The starting design is a 90-residue minibinder, modelled against an AraC effector-binding domain-containing protein from Paenibacillus. All structures and binding effects described here are computed, and none has been measured.

The target's sequence: MTIENQVQIIDLPEMHFVGLYLTSPFKDHDPVRVEEMKREFNNRKGEIEHVIHPERYYCPSYSSEVLFTYLICMEVESLSNIPKGMIGFTIPPHRYAKVKSKEDPYQCIHDHLNRNGLHNDRRALALEIYPIDHPVWPDEAEVYIPLSEGQPEKGE

The starting binder: MLVNVDELFKDFEDAIEFVESAIKNLKRLLRYFEKEGNTKKAEAVRELLKELEEILRELRENRGASDEVKERLMRMAARIIAKKAMIFMR

Computed backbone of the complex, before any changes:
């Protein structure tokens, strides 16, 4: 059970994902493309085999100054069978700051990291995890920000 | 993983063009939600469009303004785009 606005430090194991992605320059962002991709994902997620958590989906992301990237994926046991037009990839084990916040999850994590001398690992993927039914940003999202390995600071 | 609002636009004309493009694409999104019958999201898009159209008018009216005024308007536009328009990326 996640407590509202309480940032937790957690280690996640290696994870495999199968899903859809798109990318575009931020200036050329077309939000209809994202809505159409969500619809395609909902129609096609049943094609994805060996799903670990059928009750939720993942939106991994990374920081970029020039490109918008949207991924929508299911976590799977293996990458042995990737449906046509989808991608498969693996995220190695990593430490994250995790929060659920109806107000502003990224600001909440940012403030926590600053107070505790922790740093976002910009080379690793952040995660947004949503329930498969009735996903609502930010209310229903759990946000995970990857932490730098070389900068552990005392916290809790 | 959001866009840096302080560096979103190259210059004042780029801000105008960016806002014009955002309005065009959000009007497409509005029609999409209206066809879907999603009145809650359609209303949210209409409110965002109102904000963008207002800042576009201010940008256009201030092409001859001082650099300080232009920079302030550019930051206002960038905040609207980064904090509100990007909600629809999810």
């Amino acid at each position: 059970m996640t407590i509202e606005n309480q940032v937790q430090i957690i280690d996640l194991p290696e994870m495999h994902f199968v899903g859809l992605y798109l990318t575009s320059p931020f200036k050329d962002h077309d939000p209809v493309r994202v809505e159409e991709m969500k619809r395609e994902f909902n129609n096609r997620k049943g094609e994805i085999e060996h799903v670990i958590h059928p009750e939720r989906y993942y939106c991994p992301s990374y920081s970029s100054e020039v490109l918008f990237t949207y991924l929508i994926c299911m976590e799977v046991e293996s990458l042995s069978n990737i449906p046509k037009g989808m991608i498969g990839f693996t995220i190695p084990p990593h430490r994250y700051a995790k929060v659920k916040s109806k107000e502003d999850p990224y600001q909440c994590i940012h403030d926590h990291l600053n107070r505790n001398g922790l740093h976002n690992d910009r080379r690793a993927l952040a995660l947004e995890i949503y329930p498969i039914d009735h996903p609502v940003w930010p209310d229903e999202a759990e946000v995970y920000i990857p932490l730098s390995e070389g900068q552990p600071e005392k916290g809790e | 993983m959001l866009v840096n609002v302080d560096e979103l636009f190259k210059d004042f004309e780029d801000a105008i063009e960016f806002v014009e493009s955002a309005i065009k694409n959000l009007k497409r999104l509005l029609r999409y939600f209206e066809k879907e019958g999603n009145t809650k999201k359609a209303e949210a898009v209409r409110e965002l469009l109102k904000e963008l159209e207002e800042i576009l008018r201010e940008l256009r009216e201030n092409r001859g303004a001082s650099d300080e005024v232009k920079e302030r308007l550019m930051r206002m536009a960038a905040r609207i785009i980064a904090k509100k328009a990007m909600i629809f990326m999810r």

The binder's first helix lies along a target loop containing F26, K27, H29 and D30, then passes a target helix bearing P31, V32, E35 and R39. Its N-terminus reaches target S61, and its C-terminal end settles against target F68, E128 and W137. This design is our first reference, and any mutant that beats the reference replaces it.

Does the N25M, R28M mutant improve binding? No, the prediction is a large regression. In the first helix, binder N25 hydrogen-bonds to the backbone of target H29, while R28 forms a salt bridge with target D30 and leans on V32. The mutant has no reliable placement. Methionine can replace neither polar interaction, and either loss could be responsible.

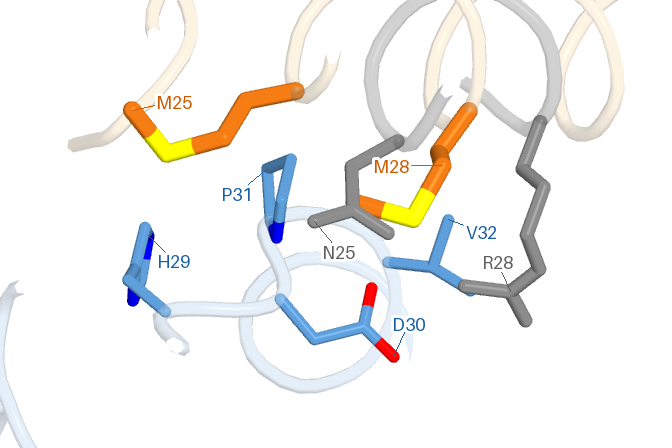
N25M and R28M beside target H29, D30, P31 and V32, with old side chains gray, new ones orange and target residues blue. Dashes in these pictures mark polar contacts in a single prediction; the discussion ignores those that don't recur across predictions.

Does binding get better or worse with F18L and R28Q? Much worse, by prediction. Binder F18, earlier in that helix, rests against target F26 and K27. Leucine removes its ring and glutamine removes the charge facing target D30. Both could matter, but the mutant's position is too uncertain to say.

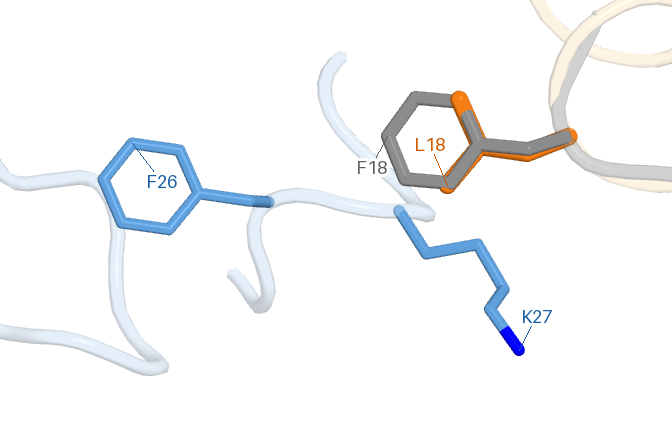
F18L near target F26 and K27, with the mutant laid onto the earlier design's pose.

Suppose we swap in E36L. Is that an upgrade? No, a predicted downgrade. Binder E36, late in the first helix, pairs with target R39, and with leucine no convincing complex emerges. A greasy side chain is probably a poor neighbor for that arginine.

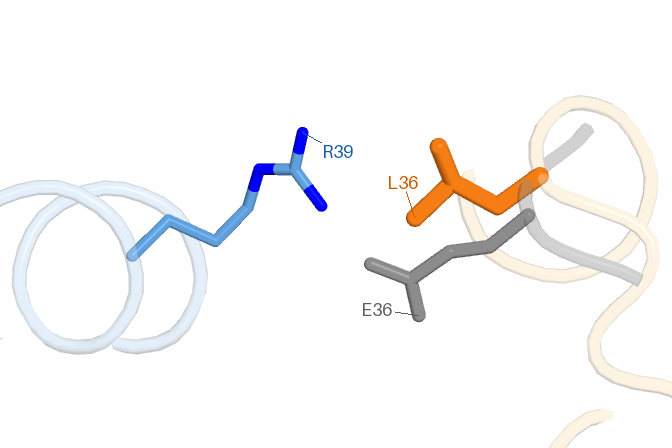
E36L beside target R39.

Is F18Y an improvement? No, predicted binding is about the same. Tyrosine stays against target K27 but no longer rests on F26. The added hydroxyl seems tolerated without contributing anything useful.

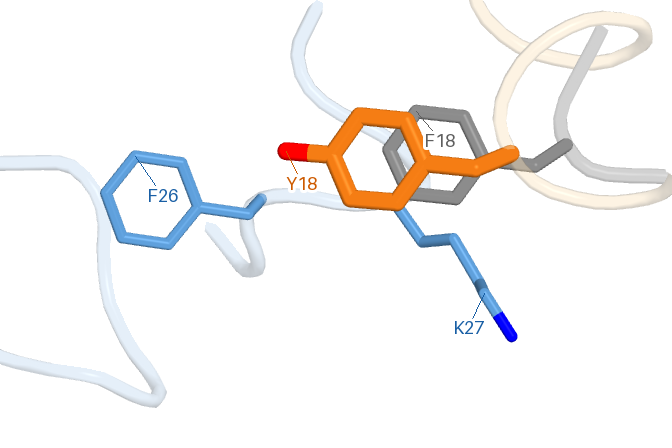
F18Y beside target F26 and K27.

Which way does binding go with L26N and L29M? It is predicted to get far worse. In the first helix, binder L26 only grazes target P31, whereas L29 nestles against P31 and V32. The mutant cannot be placed with confidence. Polar asparagine might unsettle the binder's own packing, or flexible methionine might fit the patch less well.

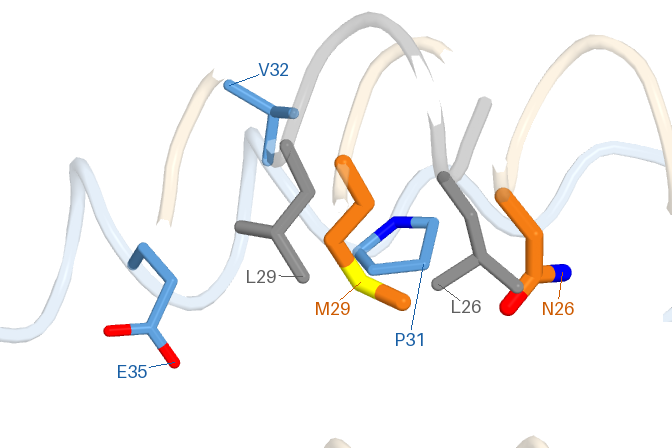
L26N and L29M near target P31, V32 and E35.

Would F18W be an upgrade? Yes, a predicted upgrade, and it becomes the reference. Tryptophan keeps phenylalanine's contacts with target F26 and K27, and the backbone of binder N4 gains a hydrogen bond to target E65. The broader ring plausibly covers more of the target's phenyl ring and lysine stem.

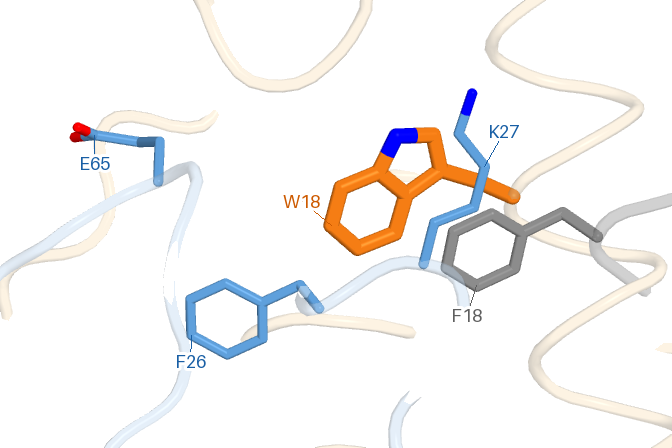
F18W with target F26, K27 and E65.

Do N25Q and Y32K improve binding? No, they bring a large predicted regression, with no dependable binding position. In the reference, binder N25 bonds to the target's H29 backbone and touches D30 and P31, while Y32 lies against target V32 and E35. Glutamine may be too long for that pocket, and lysine lacks tyrosine's flat face, but the effects cannot be separated.

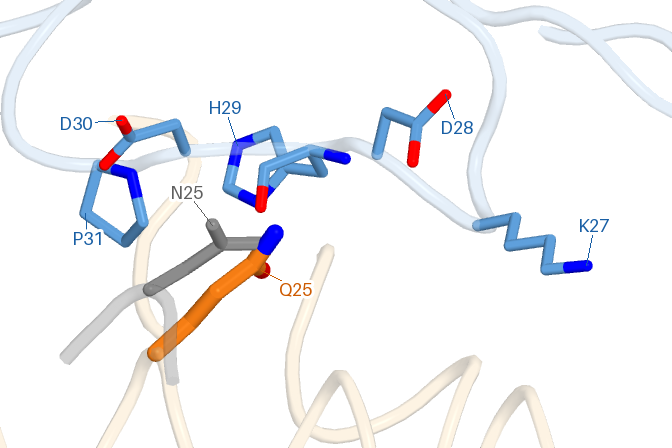
N25Q among target K27, D28, H29, D30 and P31.

How does binding fare with W18D? It is predicted to get worse. Tryptophan covers target F26 and K27, but aspartate makes no lasting contact, despite the lysine's opposite charge. Binder N4 also loses its bond to target E65, and binder E17 its salt bridge to K27. This site appears to need surface area more than charge.

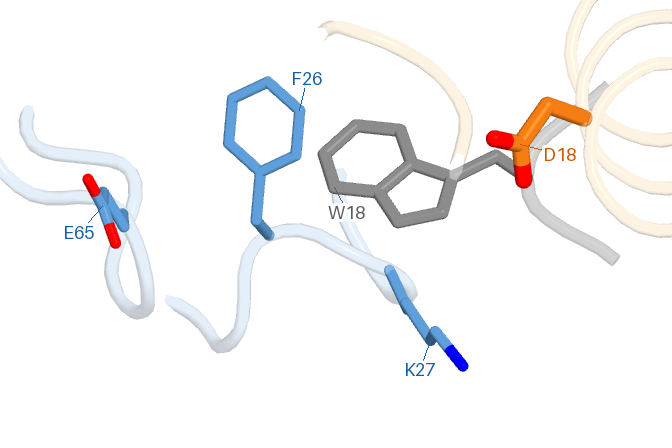
W18D with target F26, K27 and E65.

Suppose we try M1G with R28K. An upgrade? Yes, a predicted one, and both mutations enter the reference. Binder M1 only brushes target Y106 in the outgoing reference, whereas G1 makes a backbone hydrogen bond to target S61, and binder L2 gains one to S63. Meanwhile binder K28 stays positive but only skims target D30 and V32, giving up arginine's salt bridge. Glycine may let the N-terminus lie closer, although neither mutation can be credited alone.

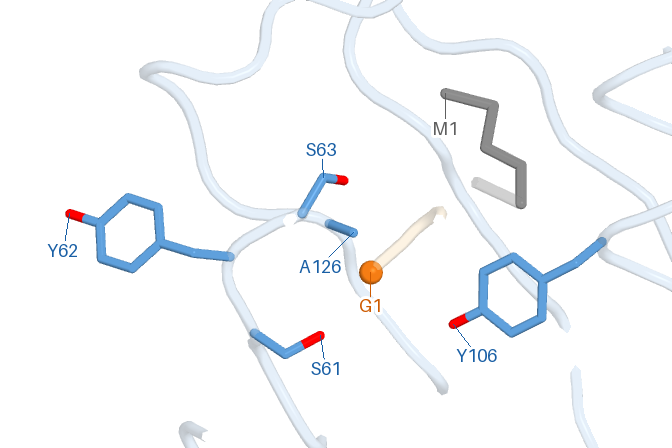
M1G near target S61, Y62, S63, Y106 and A126, with the old binder laid onto the new pose.

Does E17Q represent an improvement? No, a predicted regression. Binder E17, in the first helix, trades its salt bridge with target K27 for a hydrogen bond. Binder N4 also lets go of target E65, and binder K83 of target D104 and Q107. Since glutamine has nearly glutamate's shape, the missing charge is the likely cause.

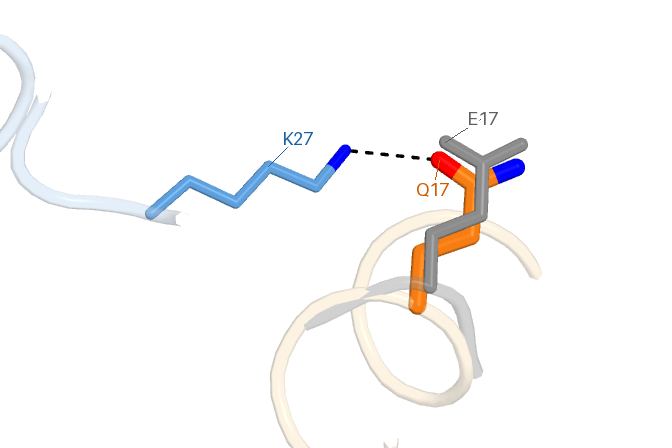
E17Q beside target K27.

Does binding strengthen or weaken with A22R? It is predicted to strengthen, so the mutation joins the reference. The binder's alanine, midway along the first helix, has no consistent target contact. Arginine reaches the backbone of target F26 and hydrogen-bonds to it, and binder L8 now rests against F26 too. A long hydrogen-bond donor seems well suited to this gap.

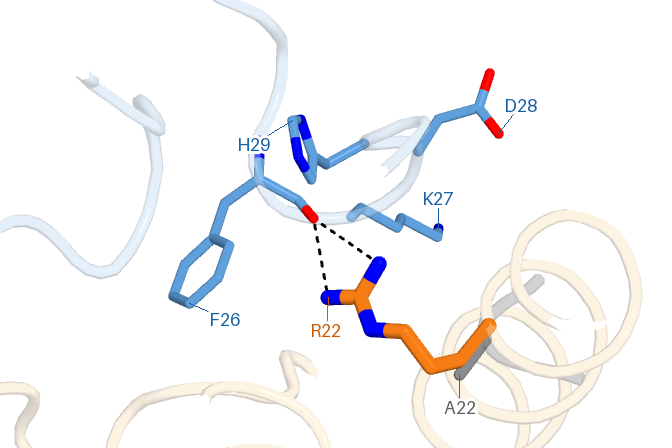
A22R beside target F26, K27, D28 and H29.

Would swapping in R90K be an upgrade? No, more of a wash in the prediction, so arginine stays. At the binder's C-terminus, lysine keeps the salt bridge to target E128, the contact with W137 and the backbone bond to K38. It rests against target Y70 where arginine rests against E128. Despite small shifts elsewhere, either long, positive side chain appears to serve.

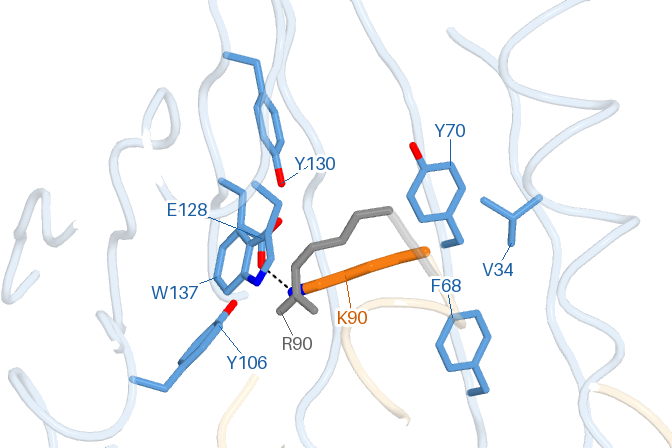
R90K among target V34, F68, Y70, Y106, E128, Y130 and W137.

Is L29M on its own an improvement? No, the prediction is a regression. Leucine touches target P31 and V32, while methionine keeps P31 but exchanges V32 for E35. Binder R22 and M89 gain contacts, but binder N25 loosens against target H29 and D30, and binder I87 leaves target W137. Branched leucine probably fits this hydrophobic patch more snugly.

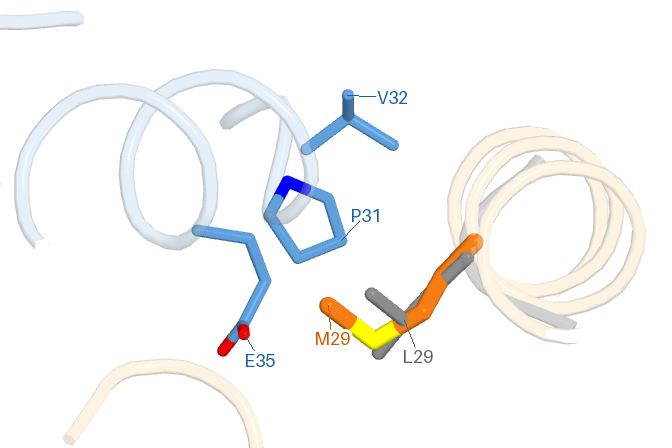
L29M beside target P31, V32 and E35.

What happens to binding with W18Y and F33Y? It gets worse, according to the prediction. Binder Y18 still touches target F26 and K27, and binder Y33, in the same helix, adds a hydrogen bond to phenylalanine's contact with target E35. However, binder K24 loses its salt bridge to target D28, and binder N25 shifts from target H29 toward P31. The smaller ring at 18 would fit the earlier results as an explanation, but F33Y may contribute.

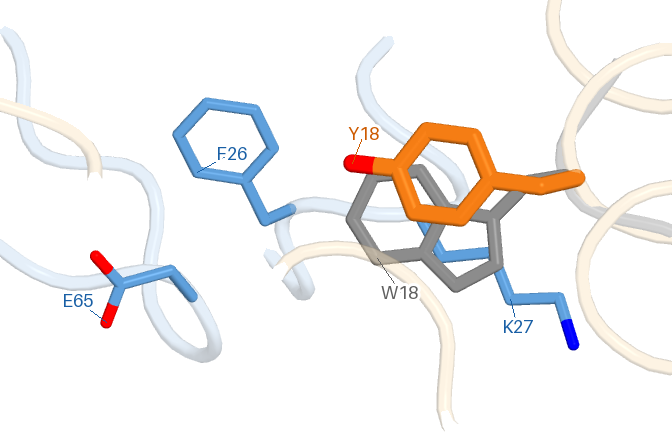
W18Y with target F26, K27 and E65.

Suppose we shorten an acid with E36D. Is that an upgrade? No, it is predicted to be a wash, and glutamate stays. Aspartate hardly reaches target R39, so the salt bridge goes. Taken with E36L, this suggests that a nearby acidic group matters more than a tight pairing.

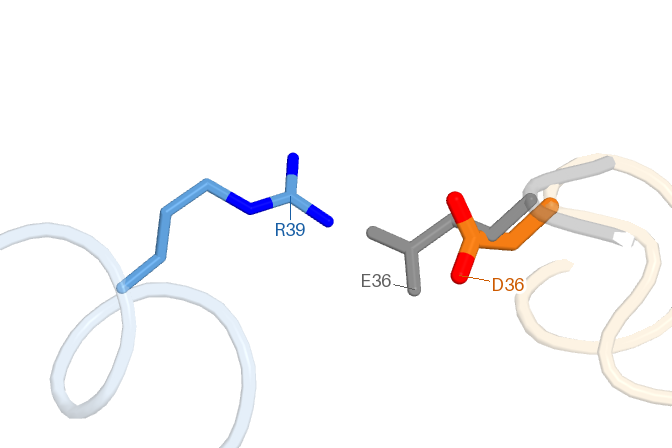
E36D beside target R39.

Does the L29Y, K83Y mutant improve binding? No, a large regression is predicted, and no trustworthy complex forms. Tyrosine may crowd target P31 and V32 where binder L29 fits. In the third helix, binder K83 makes a salt bridge to target D104 and a hydrogen bond to Q107, and tyrosine removes its charge. Either mutation could account for the result.

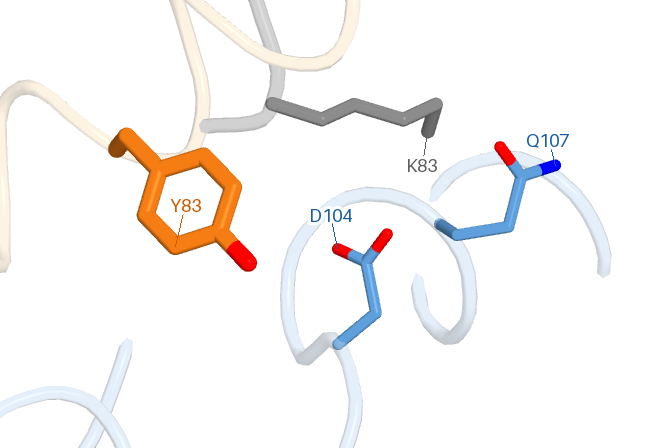
K83Y near target D104 and Q107, with the mutant laid onto the earlier design's pose.

The best design overall carries M1G, F18W, A22R and R28K. Its modelled interface is confident, and it is predicted to bind far better than the start.

Its sequence: GLVNVDELFKDFEDAIEWVESRIKNLKKLLRYFEKEGNTKKAEAVRELLKELEEILRELRENRGASDEVKERLMRMAARIIAKKAMIFMR

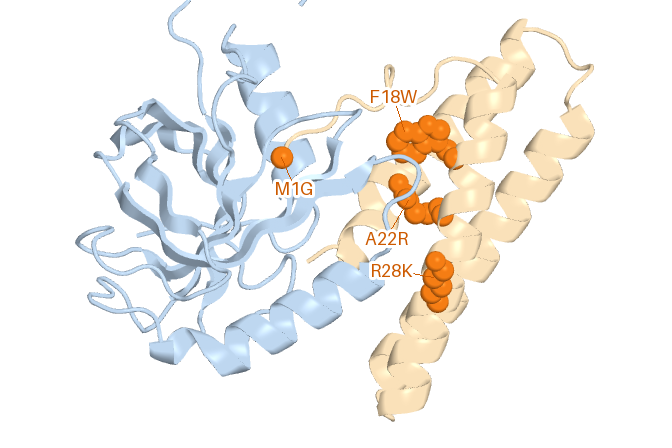
The whole final complex, with the target pale blue, the binder pale orange and the side chains that differ from the start as orange spheres.

So what does this target want? The predictions favor a helix that grips the loop around target F26 and K27, with tryptophan at binder position 18, glutamate at 17 and arginine at 22. Further along, they favor leucine at 29 against target P31 and V32, and an acid at 36 facing target R39. At 90, arginine or lysine suits target E128 and W137.

Other preferences are less certain because they come from paired mutations. Glycine at binder position 1 with lysine at 28 is favored, with the N-terminal backbone bonding to target S61 and S63. Binder N25, Y32 and K83 look worth keeping, as does a positive charge at 28. The predictions argue against a small acid at 18, neutralizing 17, methionine at 29 and a hydrophobic replacement at 36.